Nanobody variants against an Acetobacteraceae phosphotransferase

The target is a phosphotransferase from Acetobacteraceae, or possibly one domain of it. The site consists mostly of beta strands and their adjoining loops, with a mixture of hydrophobic and polar side chains.

Target sequence: MLTRDDILRHIPHQGASCLLDAATRWDETSLEATTRLHNVPANPYRVADHLPPITGIEMAMQAAALHGALTAHETRQGWLTSVRDVLIHCDRLDNPAWDSLTIIVTRKHQAHSGMIYDFTLTAPSAGLLLGGTGTVMLPTDKPS

Starting nanobody sequence: EVQLLESGGGEVQPGGSLRLSCAASGFTISDHYMSWYRQAPGKQREWVSTISISGTTTYAESVKGRFTISRDNAKNTLYLQMSSLRAEDTAVYYCAKPRSKRGTIVQNMKLYWGQGTLVTVKP

Here is the predicted structure of the unmutated complex.
């Protein structure tokens, strides 16, 4: 189990921009993380006094970055180039009925130039709030 | 037309096992997130489990370690294997499919529901 302080040592997101509270389990292909930061009023991703569902993709990308750091020692900062099969089953992520959210990322493909991750975000009772598949590109040497 | 038909419910003793099935028609189950929900008498419907398009599974904390969601793509059928059943698992179980478009972002997804299958765990 990794604490928030442990997570901050592995990913470039710092302070309030880190959306994860803990990583509860991981292996070579997947990582499970949790957050209660969806209900924090000072969350910097809030828009018009709510946390938009698409912020869940950023939570997933942070979990994927953590997974890469833990399993492949990946230190390069990647960027999301595409998503597909995105399902959003909520109007907002901040909801006092949901004490914590669970993020699961699963690496489907890994190459020098990038990775593909499947992701889900779930809440107690409500179930799947967001899911999708994301392609993350990693910087390569310019003169390669 | 989308149809979802649950089966496999019945009465069991505490600690028993059941396997629920959801036969799907009108769509290919591997193209969609598929879920199980349940509703006990007088209670709100609650989420049980989801299997993603890529096959990633997740579970409500109350059933984790006891229930397993799976699918058979050749039979176009979703399953819920239940074990170590308890009285609080007594409910009508529903298979659910989101209305989704492949390759797009879909927000505020409505669900298609099956008719449900009753599971009764004797006290």
């Amino acid at each position: 189990m990794l604490t928030r302080d442990d997570i901050l040592r592995h990913i470039p997101h710092q302070g309030a921009s880190c959306l994860l509270d803990a990583a509860t389990r991981w292996d070579e292909t997947s990582l499970e993380a949790t957050t209660r930061l969806h209900n924090v009023p000072a969350n910097p991703y809030r828009v018009a006094d709510h946390l938009p569902p698409i912020t869940g993709i950023e939570m997933a990308m942070q979990a994927a970055a953590l997974h890469g750091a833990l399993t492949a020692h990946e230190t390069r900062q990647g960027w999301l180039t595409s998503v597909r099969d995105v399902l959003i089953h909520c109007d907002r992520l901040d909801n006092p009925a949901w004490d914590s959210l669970t993020i699961i990322v699963t690496r489907k493909h890994q190459a020098h130039s990038g990775m593909i991750y499947d992701f889900t975000l779930t809440a107690p009772s409500a179930g799947l709030l967001l899911g999708g598949t994301g392609t993350v590109m990693l910087p390569t040497d310019k003169p390669s | 037309e989308v149809q979802l038909l649950e089966s496999g419910g019945g009465e069991v003793q505490p600690g028993g096992s059941l396997r629920l099935s959801c036969a799907a028609s009108g769509f290919t189950i591997s193209d969609h997130y598929m879920s199980w929900y349940r509703q006990a008498p007088g209670k709100q419907r609650e989420w049980v489990s989801t299997i993603s398009i890529s096959g990633t599974t997740t579970y409500a904390e109350s059933v984790k370690g006891r229930f397993t969601i799976s699918r058979d793509n050749a039979k176009n059928t979703l399953y819920l294997q239940m074990s170590s059943l308890r009285a609080e698992d007594t409910a009508v179980y529903y298979c659910a499919k989101p209305r989704s478009k492949r390759g797009t972002i879909v927000q505020n997804m409505k669900l298609y529901w099956g008719q449900g299958t009753l599971v009764t765990v004797k006290p």

Nothing here rests on measurement: every structure and every effect is a prediction. Numbering is sequential along each chain and follows no antibody scheme.

In the starting model, the binder's CDR3 runs along target residues Asp85 to Asp91, while its CDR2 sits by the target's Thr106, Lys108 and Asp118. CDR1 and the framework cover the target stretch from Thr122 to Gly132. Each variant is made from, and compared with, the current lead, initially this starting design.

The first variant combines S54G and T58A in CDR2 with L111S in CDR3, and is computed to be strongly favorable. Glycine keeps the backbone hydrogen bond to target Lys108 but gives up the serine's packing and its hydrogen bond to Asp118. Binder positions 58 and 111 only graze the target before and after, while binder Thr56 now rests against target Thr120. Glycine may let CDR2 settle more comfortably, but no single mutation can be credited. All three are carried forward.

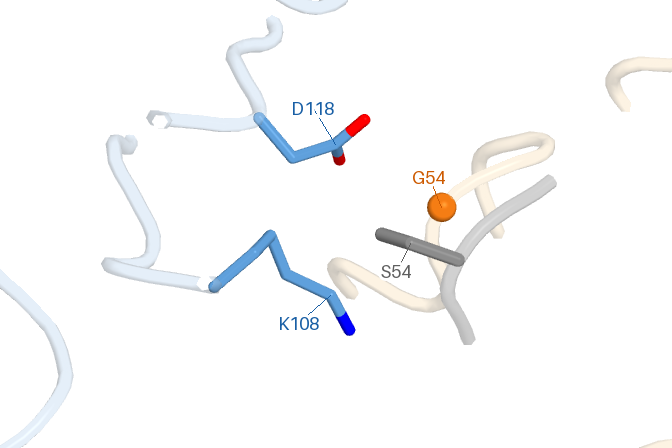
S54G beside target Lys108 and Asp118, with the old side chain in gray, the new residue in orange and the target in blue. Here and below, any dashes link polar atoms that lie close in one sampled model; the text goes by what most predictions agree on, which may be fewer bonds.

N108R, in CDR3, is computed to be about neutral. Although the asparagine contacted the target in the starting model, it has no stable partner in the current lead, and arginine finds none either. Binder Lys110 gains a backbone hydrogen bond to target His89 without evident benefit, and the mutation is not kept.

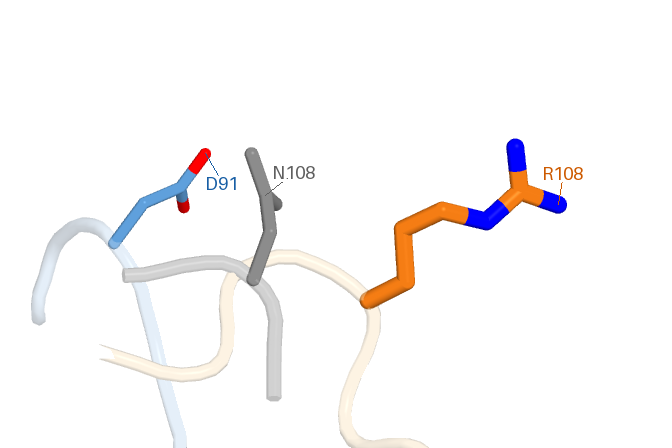
N108R with target Asp91.

P98Y, near the start of CDR3, is computed to be favorable. Proline lay against target Leu87 alone, whereas tyrosine also reaches His89 and Leu128, and its broad ring plausibly covers this largely hydrophobic patch better. Binder Ser100 now meets Leu87 too, and the backbone of binder Gly103 bonds to target Asp85, although binder Arg102 comes near the similarly charged target Arg84. This becomes the current lead.

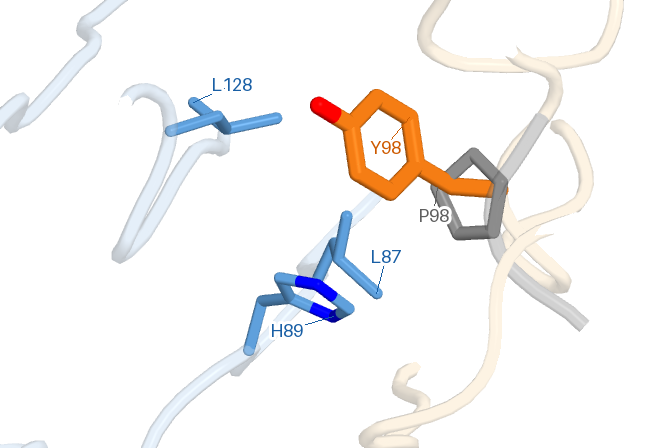
P98Y with target Leu87, His89 and Leu128.

Further along CDR3, V106Y is computed to be unfavorable. Both residues make main-chain hydrogen bonds with target Val86 and Ile88, as neighboring strands do in a sheet, so the contacts do not explain the loss. A compact, beta-branched side chain may simply fit this stretch better. Valine stays.

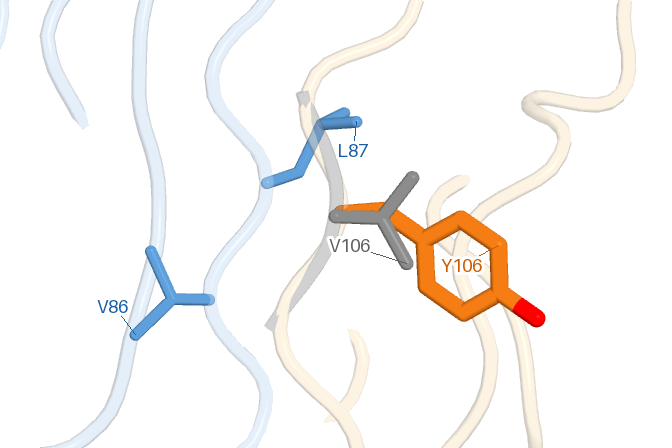
V106Y with target Val86 and Leu87.

The CDR2 mutation S52I is computed to be strongly unfavorable. Serine hydrogen-bonds to target Asp118, and with isoleucine the nanobody can no longer be placed reliably on the target. The likely difficulty is that a bulky hydrocarbon replaces a small hydroxyl beside a carboxylate that needs polar partners. Serine is retained.

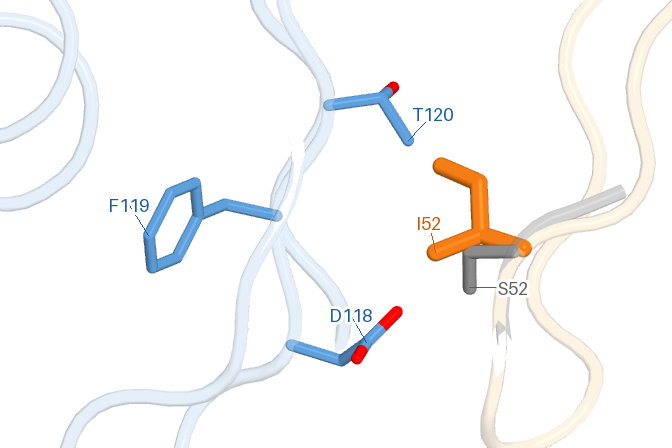
S52I laid onto the current lead's pose, with target Asp118, Phe119 and Thr120.

Together, I29V in CDR1 and K110Q and S111L in CDR3 are computed to be favorable. Binder position 29 stays off the interface, and position 110 merely brushes target His89 with either side chain. The restored Leu111, however, leans on His89 where serine had no lasting contact, and binder Met109 gains contact with target Asp91. Covering the histidine ring is a reasonable explanation, though the leucine is not tested alone. The current lead takes all three mutations.

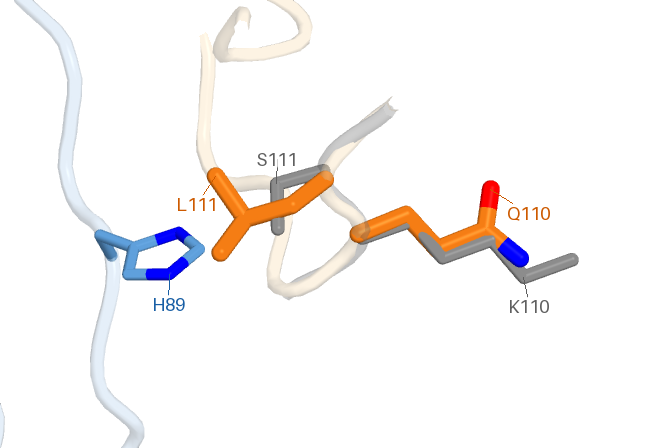
S111L and K110Q with target His89.

The CDR3 combination R99D, T104V and M109A is computed to be unfavorable. Binder position 99 loses a glancing contact with target Leu87, and position 104 loses its main-chain pairing with Asp85 and Val86. Methionine lay across target His89, Cys90 and Asp91; alanine instead touches Leu87 and bonds through its backbone to Ile88 and His89. Binder Tyr33, Gln107 and Asn108 also lose hydrogen bonds. The loop appears to have slipped along the target strand, and the variant is dropped.

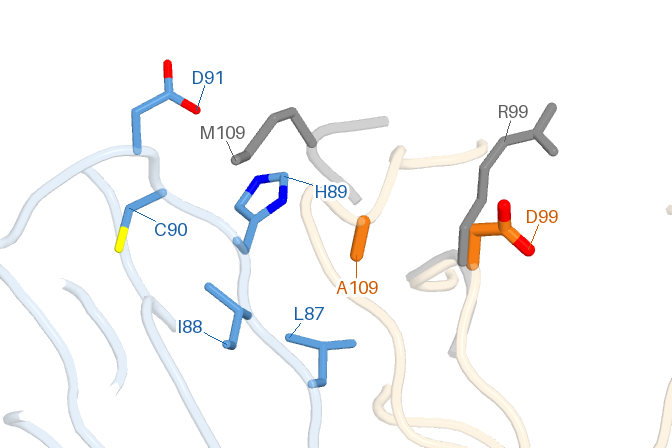
M109A and R99D with target Leu87, Ile88, His89, Cys90 and Asp91.

A variant carrying Y98S, Q110H and L111S is computed to be unfavorable. Binder Ser98 only skims target Leu87, giving up the tyrosine's coverage of Leu87, His89 and Leu128, and Ser111 scarcely reaches His89. Position 110 remains marginal, and a backbone hydrogen bond to His89 passes from binder Asn108 to Met109. The small serines probably leave this patch too exposed. The current lead stands.

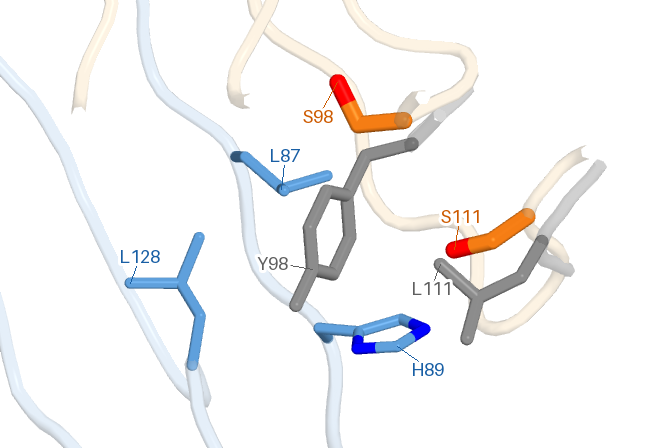
Y98S and L111S with target Leu87, His89 and Leu128.

With S100T, Q107P and N108D, the design is computed to be unfavorable. Binder Thr100 sits more loosely on target Leu87 than serine did. Proline loses most of the glutamine's contact with target Ile88, along with its hydrogen bond to the Cys90 backbone. Binder Asp108 preserves the backbone bonds to Ile88 and His89 and adds contact with Leu87, but binder Thr104 comes unpaired and Tyr33 loses its bond to target Gly131. Proline, a poor strand residue, is a plausible cause, though it is not isolated. None is kept.

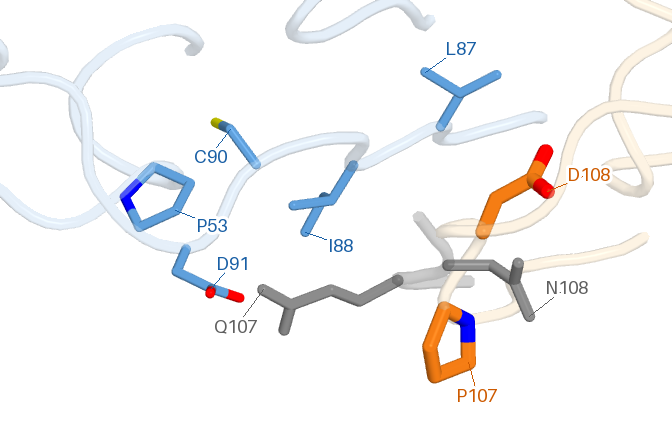
N108D and Q107P with target Pro53, Leu87, Ile88, Cys90 and Asp91.

I105V, N108D and Q110M together are computed to make little difference. Binder Val105 lies against target Val86 as isoleucine did, Asp108 keeps the backbone bonds to target Ile88 and His89, and Met110 remains at the fringe of His89. Binder Glu61 also approaches the likewise negative target Glu32. Conservative changes at 105 and 108 seem tolerable when their contacts survive, but the current lead is unchanged.

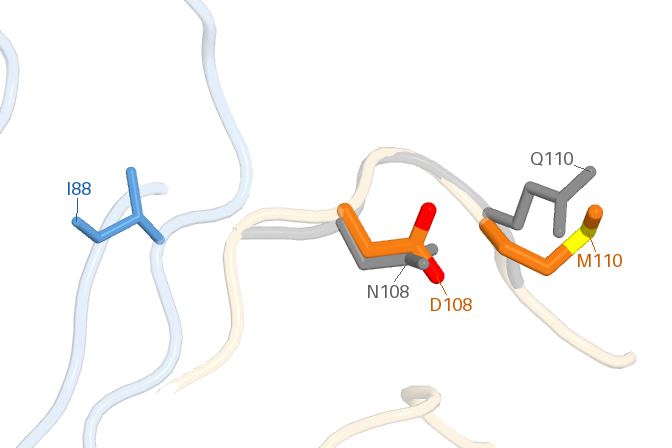
N108D and Q110M with target Ile88.

The set Y98P, G103A and N108Y is computed to be strongly unfavorable. No dependable bound arrangement emerges, so there are no new contacts to read. In the current lead, Tyr98 covers the patch around target Leu87, while the backbones of Gly103 and Asn108 bond to target Asp85 and to Ile88 and His89, respectively. Removing the ring, restricting the glycine's backbone and adding bulk at 108 could each contribute. The variant is discarded.

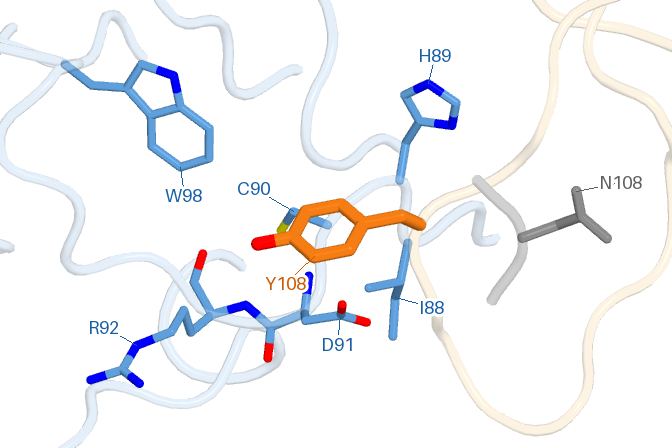
N108Y laid onto the current lead's pose, with target Ile88 through Arg92 and Trp98.

Combining Y98V, T104R and I105V is computed to be strongly unfavorable. Binder Val98 retains target Leu87 but not His89 or Leu128, and Arg104 pairs with the backbone of target Val86 but no longer Asp85. Binder Tyr37, Ser100 and Gln107 lose contacts too, although Met109 gains some. Since Val105 still meets Val86 and appeared in a neutral variant, suspicion falls on the other two mutations. None is carried forward.

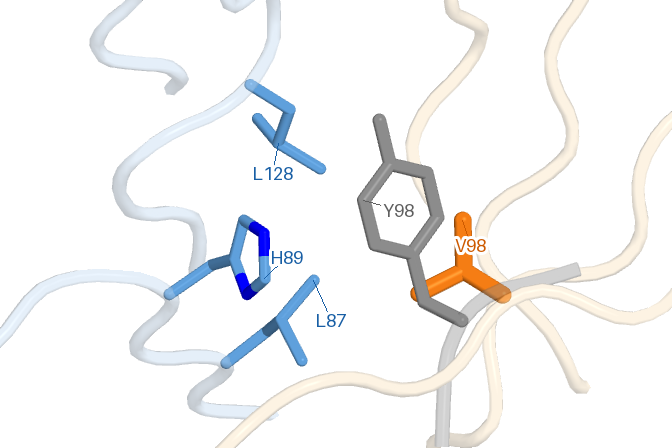
Y98V with target Leu87, His89 and Leu128.

S100Y, V106Y and Q107I are jointly computed to be strongly unfavorable. Binder position 100 still contacts target Leu87, and position 106 keeps its main-chain pairing. Binder Ile107 stays against target Ile88 but lacks the amide to bond to the Cys90 backbone. Farther away, framework Tyr37 and Trp47 lose their hydrogen bonds to target Ala126 and Ser125, respectively, suggesting that extra bulk in CDR3 shifts the whole nanobody. The current lead holds.

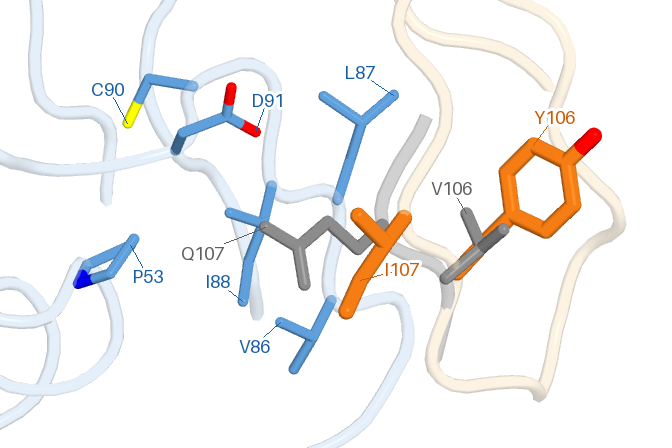
V106Y and Q107I with target Pro53, Val86, Leu87, Ile88, Cys90 and Asp91.

On its own, L111F is computed to be roughly neutral. Phenylalanine rests on target His89 just as leucine does, so either hydrophobic side chain appears to serve. Leucine remains.

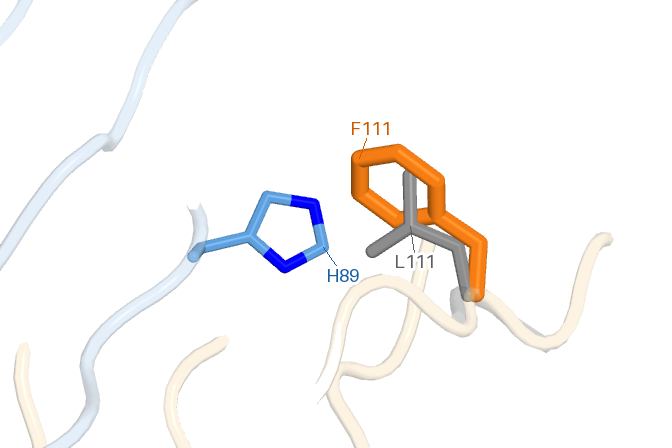
L111F with target His89.

In CDR1, Y33T is computed to be strongly unfavorable. Tyrosine lies against target Leu87, Leu128 and Gly131 and hydrogen-bonds to the backbone of Asp85, Gly131 and Gly132. Threonine keeps only the Leu87 contact, presumably because it is too short to cover the same surface or deliver its hydroxyl as far. Binder Trp47 and Met109 also lose some packing, while Thr56 gains a backbone bond to target Asp118. Tyrosine stays.

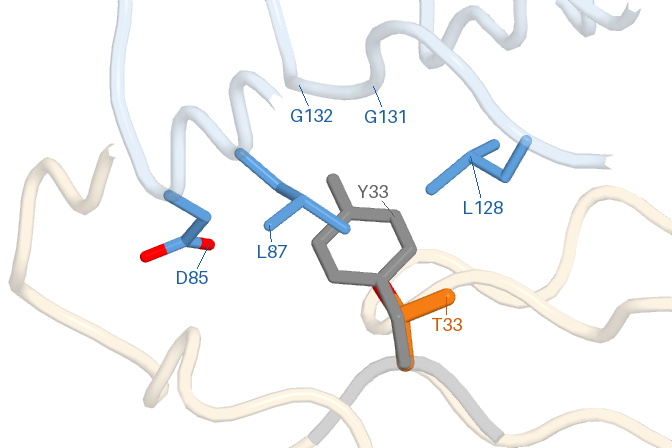
Y33T with target Asp85, Leu87, Leu128, Gly131 and Gly132.

The best design overall is the sixth variant, which differs from the start by I29V, S54G, T58A, P98Y and K110Q, with position 111 back at leucine. It is computed to be far more favorable than the start, and its interface is predicted with confidence.

Final nanobody sequence: EVQLLESGGGEVQPGGSLRLSCAASGFTVSDHYMSWYRQAPGKQREWVSTISIGGTTAYAESVKGRFTISRDNAKNTLYLQMSSLRAEDTAVYYCAKYRSKRGTIVQNMQLYWGQGTLVTVKP

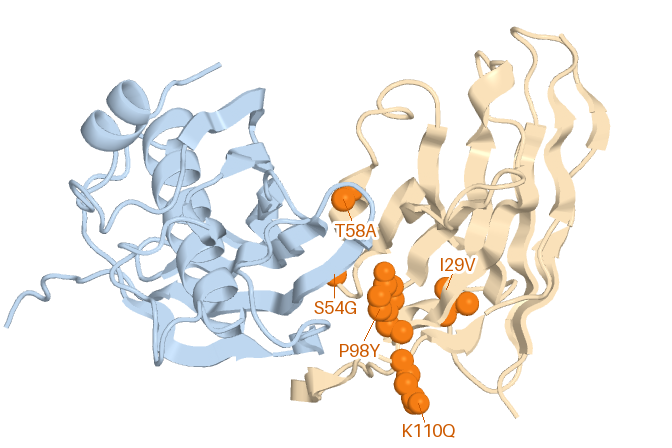
The final complex, with the target in pale blue, the binder in pale orange and side chains that differ from the start as orange spheres.

For this target, the predictions favor a binder whose CDR3 pairs its backbone with target Asp85, Val86 and Ile88 through positions 104, 106 and 108. Around that pairing, they favor binder tyrosines at 33 and 98 over target Leu87 and Leu128, a compact valine at 106, and a small hydrogen-bonding residue at 52 facing target Asp118. With support only from combined mutations, they also favor glycine at 54, threonine at 104, glutamine at 107, methionine at 109 and a hydrophobic residue at 111 against target His89. Framework Tyr37 and Trp47 complete the modelled interface, while position 110 seems permissive. The changes to avoid are shrinking either tyrosine at 33 or 98, putting hydrophobic bulk at 52 or a large ring at 106, and probably placing proline within the paired stretch of CDR3.